Antibody variants against a Roadblock/LC7 domain protein

The surface that the antibody Fv covered on this Roadblock/LC7 domain protein from Thermaceae comprised a hydrophobic patch beside the N-terminal helix, a loop bearing an aspartate, and one face of a second helix. All structures and effects on binding were computed rather than measured, and may be mistaken.

Target sequence: MSRHEELQGVVRSLRQAVPELTGAMVASTDGLSLATDLPEAEAARAAAMAATALGLGKRIAQTSALGGLEEVVVRGREGYLVVYAAGEKGVLAVTAPMGANLGLIHLEARQAASRIAQILG

Starting antibody: VH: QVQLVQSGAEVKKPGASVKVSCKGSGYTFKFAVLHWVRQAPGQRLEWIGEILAARDEAKYNQKFKGRVTLTVDISASTAYMELSSLRSEDTAVYYCARLQLLLFFLVIGIWGQGTLVTVSS VL: DVVMTQSPLSLPVTPGEPASISCRSSQSVVDVKGYNLLNWYLQKPGQSPQLLIYGASNRASGVPDRFSGSGSGTDFTLKISRVEAEDVGVYYCMQSLQLPKTFGQGTKVEIK

A model of the two together, with the target as the first chain:
Amino acid sequence: MSRHEELQGVVRSLRQAVPELTGAMVASTDGLSLATDLPEAEAARAAAMAATALGLGKRIAQTSALGGLEEVVVRGREGYLVVYAAGEKGVLAVTAPMGANLGLIHLEARQAASRIAQILG
Amino acid sequence: QVQLVQSGAEVKKPGASVKVSCKGSGYTFKFAVLHWVRQAPGQRLEWIGEILAARDEAKYNQKFKGRVTLTVDISASTAYMELSSLRSEDTAVYYCARLQLLLFFLVIGIWGQGTLVTVSS
Amino acid sequence: DVVMTQSPLSLPVTPGEPASISCRSSQSVVDVKGYNLLNWYLQKPGQSPQLLIYGASNRASGVPDRFSGSGSGTDFTLKISRVEAEDVGVYYCMQSLQLPKTFGQGTKVEIK
């Protein structure tokens, strides 16, 4: 099974485990979309934004002595974008509406990020 | 420092094929997206296609579909563009270029030095 | 294909004077998130293109602040507040919203 097929499997499993998610994406820290359920027209922007947010989050965590970054949570008026570090080279981003079960999202997304880290090596 | 170094100039006859190489350095090649662009004498830049190194997956400008093949050799950090059934109007400088993450954008921002291909009878 | 049209095609300038280049697209180059996918490149004599402006208005790293980009939708402008001798070359706009990616004809800026 190719790396791409494995990453798509992670996206599908995450969406099944957390049905209220409105989108899921795996990207490289360089901003390349690697696997996603978003339309192609949206994927490039989403990957770039997620990678940039994670990079800034890592710098803030380091400067503020918070340890290694686990996630960045962007809470807007209409919902969430949550970005997780997936090893040194990977990024997992998910979107969810307001009122979403963040506890379940973090639980399932951290497990997915760990699998992504293994796949990306 | 990210760099792209292309193979040298070539002279070909109509009907022949040419294969231009583009070697990357200073970055992890397997997640790179390489673009190919050409410039005929006195003409504007013209996009040929792109290839995702990790998946060996290419998209082409329909103008060149059937005549152009983009490939990669990840172990050599090298991308290739092969153009077949050459015509005199294919005389151009051929560039490879790499996407770069800038803020929220993936942008063609890093260019090789160009390879002159001359097609003459 | 999205057609990119630049004006003027030739722009002789006196050093220290401003320059302005127009780029118009046949279709909107705004993505679903509201970002203008319009870039500007400079190709100096004998060199490869180099990125100047991305996303219509963001300067690439190392690009002097005398360069600025503006516009949205289908109409875009690149300005050089005070042209220097090193700014000579051909300037291209490029849209990256739709495939194939397409460039303008180029605007040749030269010292008169």

Numbering ran sequentially along each chain, and residues without a heavy-chain or light-chain label belong to the target. Each step was made from, and compared with, the baseline, the best design up to that point.

Step 1 combined K to Q at heavy-chain position 59 with L to R at light-chain position 37. The lysine had formed a salt bridge with E40, and the leucine had grazed R45. Predicted binding was greatly reduced, and no reliable pose emerged. Repulsion between the new arginine and R45 may have contributed.

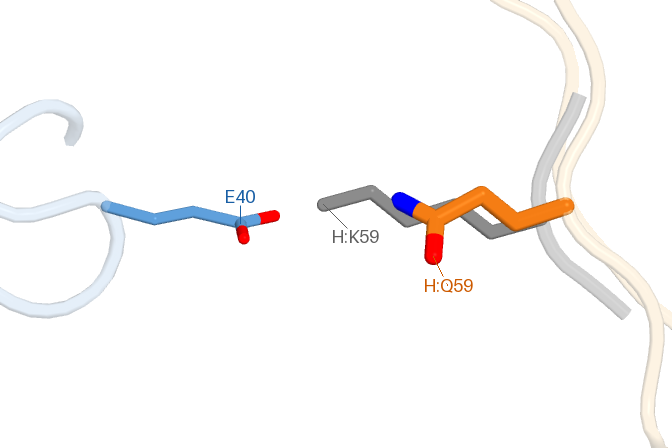
Heavy-chain K to Q at position 59 is shown with E40 (old side chain gray, new one orange, target residues blue). Here and below, any dashes link polar atoms that lie close in one sampled model; only those that persist from model to model count as bonds in the text.

Step 2 changed heavy-chain R to Q at position 55 and L to Y at position 101. The arginine had packed against H4 and hydrogen-bonded to it, while the leucine had rested on D30, G31 and A48. The variant scored far below the baseline and could not be placed with confidence. Tyrosine may have been too bulky, although neither mutation was tested alone.

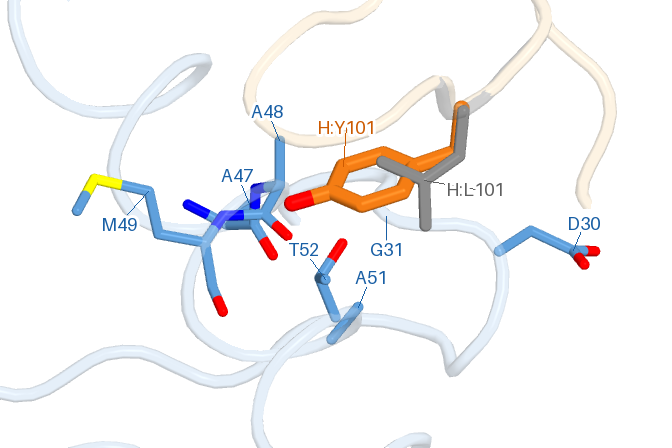
Heavy-chain L to Y at position 101 is laid onto the earlier pose, near D30, G31 and A48.

In step 3, heavy-chain L to S at position 103 altered a CDR-H3 residue whose backbone hydrogen-bonded to T52. Predicted affinity was much lower, and the pose was uncertain. Serine could make the same backbone bond, so the contacts did not explain the loss.

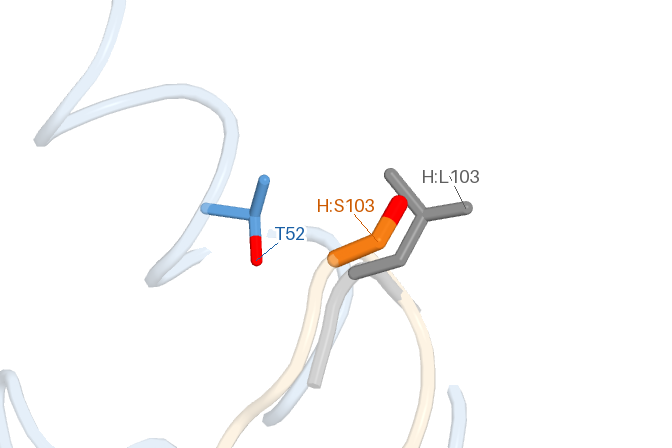
Heavy-chain L to S at position 103 is shown beside T52.

Step 4 introduced heavy-chain K to E at position 30 and R to F at position 55. The lysine had sat near the likewise positive R3, and the arginine against H4. The pair was predicted to improve binding greatly and entered the baseline. The glutamate formed salt bridges with R3 and K89, and the phenylalanine lay against H4 and L34. Light-chain K33 gained contact with E42, while heavy-chain K59 lost its bridge to E40. Turning repulsion into attraction and adding nonpolar packing could both have helped, but their shares were not separated.

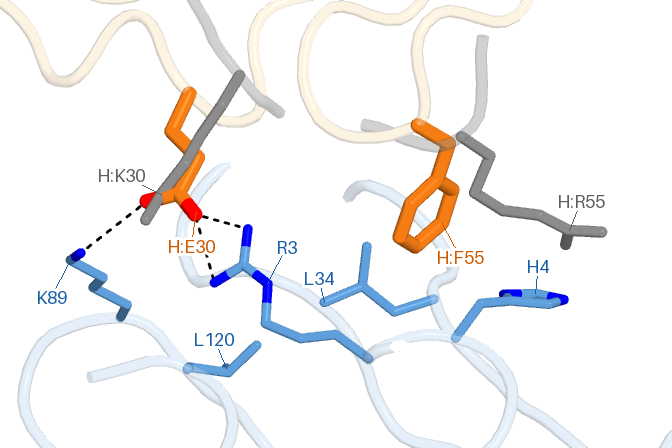
Heavy-chain K to E at position 30 and R to F at position 55 are shown with R3, H4, L34 and K89.

Step 5 was heavy-chain F to V at position 104, where the ring had covered M49 and T52 and the backbone had hydrogen-bonded to R45. It was predicted to impair binding. Valine kept the bond and touched R45 and M49 but no longer packed against T52, suggesting that the reach of the ring mattered.

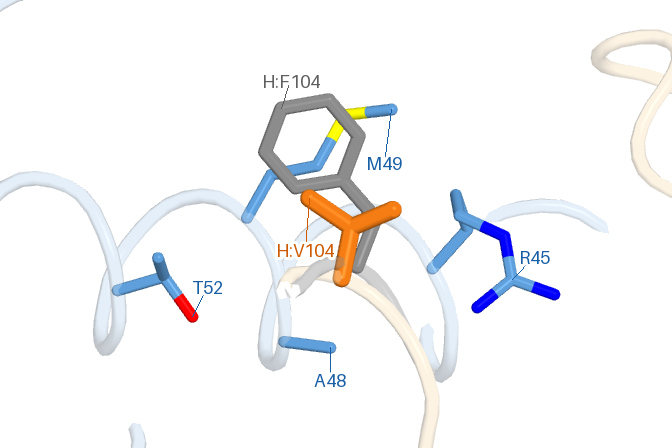
Heavy-chain F to V at position 104 is shown with R45, M49 and T52.

Step 6 paired heavy-chain L to N at position 103, the backbone partner of T52, with F to I at position 105, which had only brushed R45 and A48. The mutations were predicted to destabilize the complex severely. No dependable pose was available, but a change in the shape of CDR-H3 was one possible cause.

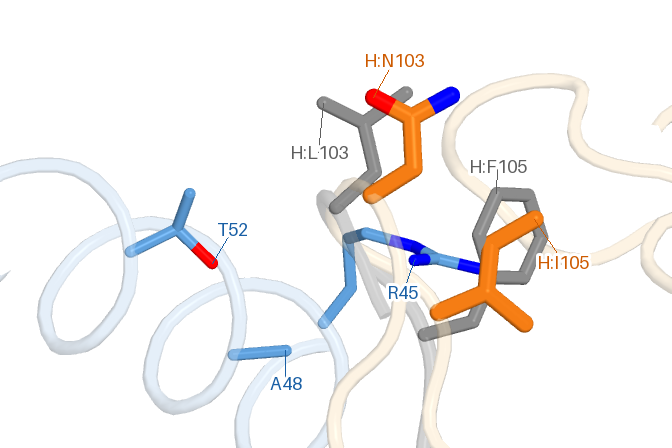
Heavy-chain L to N at position 103 and F to I at position 105 are shown with R45, A48 and T52.

Step 7 made a single mutation beside T52, heavy-chain L to Q at position 103. It scored below the baseline. The backbone bond survived, but light-chain K33 lost contact with E42, hinting that the leucine helped position the neighbouring loops.

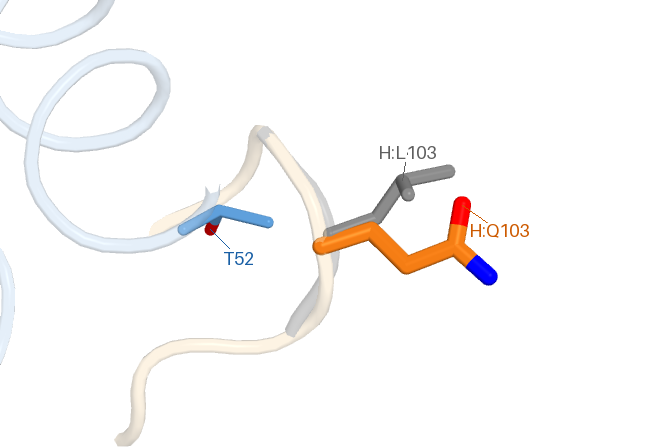
Heavy-chain L to Q at position 103 is shown beside T52.

In step 8, heavy-chain R to K at position 98 accompanied light-chain Y to R at position 35. The original residues had formed a salt bridge with D30 and packed against R45, respectively. Predicted affinity was far lower, with no trustworthy pose. Lysine may have reached D30 less well, or the new arginine may have repelled R45.

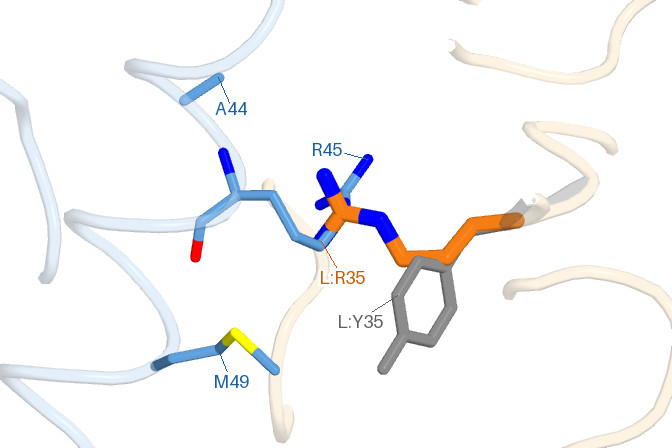
Light-chain Y to R at position 35 is laid onto the earlier pose, near A44, R45 and M49.

Step 9 joined heavy-chain L to Y at position 106 with light-chain K to L at position 33. The original leucine had lain against G31, and the lysine against E42 and R45. Predicted binding was sharply reduced, and the pose was unresolved. Crowding at G31 and loss of a positive charge near E42 were both plausible causes.

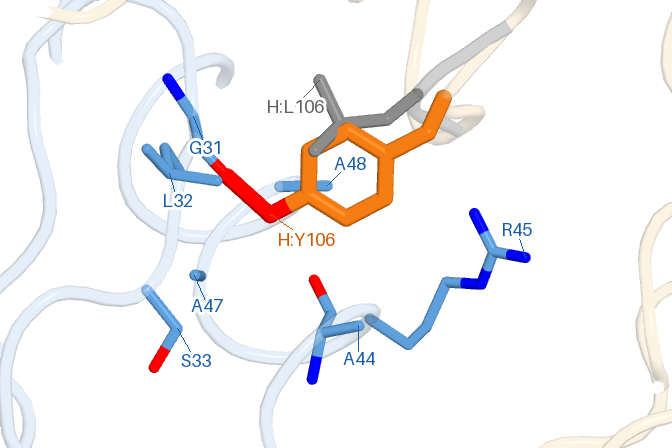
Heavy-chain L to Y at position 106 is shown with G31, L32, R45 and A48.

Step 10 changed light-chain Y to F at position 35 and L to I at position 37. The tyrosine had packed against R45, which the leucine only grazed. The variant scored above the baseline and replaced it. Both new residues met R45 much as before, leaving the gain unexplained, although the tyrosine hydroxyl appeared dispensable.

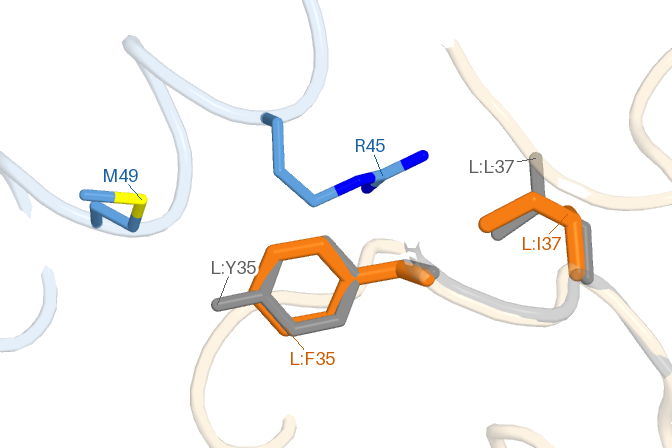
Light-chain Y to F at position 35 and L to I at position 37 are shown with R45 and M49.

Step 11 was heavy-chain A to F at position 54 in CDR-H2, where alanine had scarcely reached R3. The mutation was predicted to stabilize the complex and was carried forward. The ring packed against R3, H4, L7, L34 and L120. Covering this largely hydrophobic patch probably outweighed a lost contact between heavy-chain L52 and the target's L32.

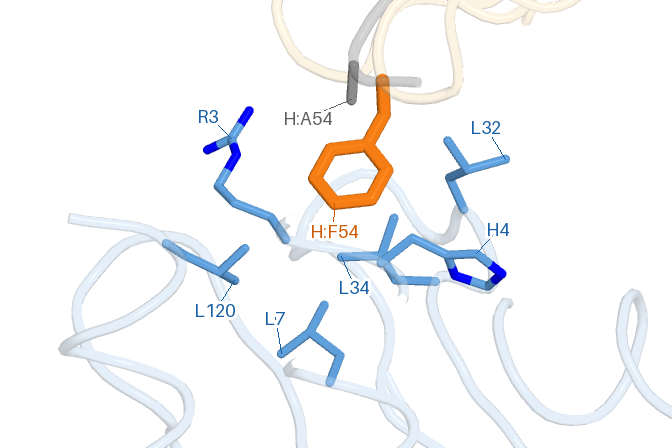
Heavy-chain A to F at position 54 is shown among R3, H4, L7, L34 and L120.

Step 12 introduced heavy-chain L to D at position 103 and F to G at position 104. Their backbones had bonded to T52 and R45, respectively, and the ring had covered M49 and T52. Predicted affinity was lower. Aspartate only skimmed T52, and light-chain K33 lost a salt bridge that it made with E42 in the baseline. The glycine backbone, however, bonded to both R45 and T52, and heavy-chain F105 settled against R45, perhaps partly offsetting the missing ring.

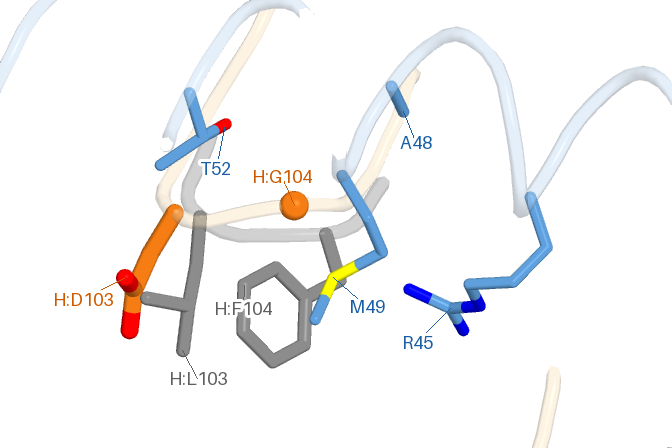
Heavy-chain L to D at position 103 and F to G at position 104 are shown with R45, M49 and T52.

In step 13, heavy-chain F to L at position 54 and F to D at position 55 replaced both rings on the patch around H4 and L34. This was predicted to impair binding greatly. Leucine made only glancing contact with R3 and L34, and aspartate made no lasting contact, although heavy-chain L52 again touched the target's L32. The patch apparently favored large nonpolar side chains.

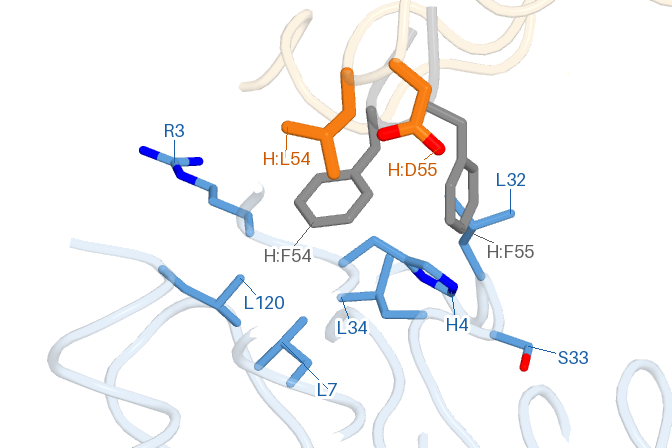
Heavy-chain F to L at position 54 and F to D at position 55 are shown with R3, H4, L7, L34 and L120.

Step 14 combined heavy-chain F to V at position 54, on the same patch, with R to L at position 98, the salt-bridge partner of D30. The variant scored far below the baseline. Valine hardly reached R3 and L34, the new leucine had no stable partner, and heavy-chain L52 regained the target's L32. Lost packing, the lost charge pair or both could have been responsible.

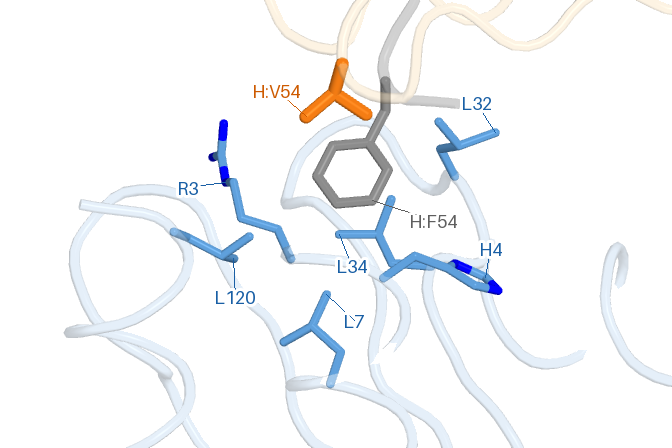
Heavy-chain F to V at position 54 is shown with R3, L32 and L34.

Step 15 paired heavy-chain L to T at position 103, whose backbone had bonded to T52, with light-chain D to G at position 31, which had formed a salt bridge with R45. Predicted binding was greatly reduced. Threonine merely brushed T52, glycine held no contact, and light-chain K33 came away from E42, although heavy-chain F104 gained a backbone bond to T52. The loss of the CDR-L1 salt bridges probably contributed.

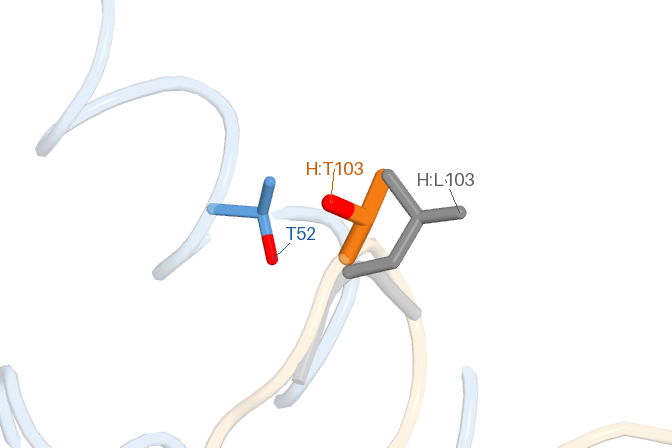
Heavy-chain L to T at position 103 is shown beside T52.

The best design overall was that of step 11, whose predicted affinity was far higher than that of the start and whose interface was modelled with confidence. It carried heavy-chain E30, F54 and F55, and light-chain F35 and I37.

Final antibody: VH: QVQLVQSGAEVKKPGASVKVSCKGSGYTFEFAVLHWVRQAPGQRLEWIGEILAFFDEAKYNQKFKGRVTLTVDISASTAYMELSSLRSEDTAVYYCARLQLLLFFLVIGIWGQGTLVTVSS VL: DVVMTQSPLSLPVTPGEPASISCRSSQSVVDVKGFNILNWYLQKPGQSPQLLIYGASNRASGVPDRFSGSGSGTDFTLKISRVEAEDVGVYYCMQSLQLPKTFGQGTKVEIK

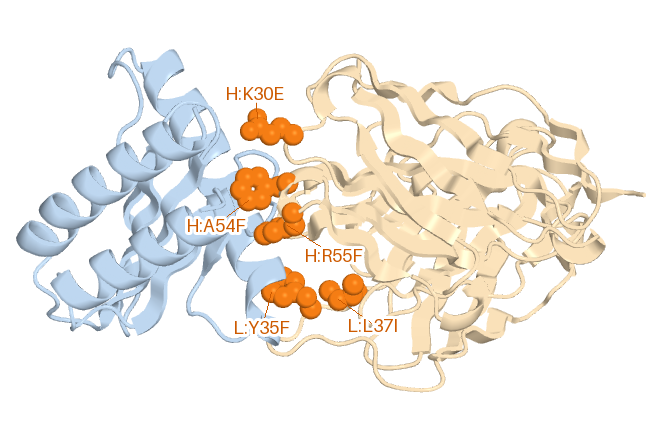
The final complex is shown with the target pale blue, the antibody pale orange and side chains differing from the start as orange spheres.

The predictions favored an acidic residue at heavy-chain position 30, facing R3 and K89, and aromatic rings at heavy-chain positions 31, 54 and 55 over the patch around L34. Of these, only position 54 was tested alone, and position 31 was never varied. At the target's D30 and G31, the favored design retained heavy-chain R98 for the salt bridge and heavy-chain L101 and L106 for packing. Along the helix bearing R45 and T52, it kept heavy-chain L103 and F104, each supported by single mutations, while light-chain D31 and K33 paired with the target's R45 and E42, and light-chain F35 supplied a nonpolar ring. The predictions argued against polar residues at heavy-chain position 103 and smaller ones at heavy-chain positions 54 and 104. Less certainly, since the mutations came in pairs, they also disfavored added positive charge near R45, tyrosines crowding G31, and removal of the partners of D30 or R45.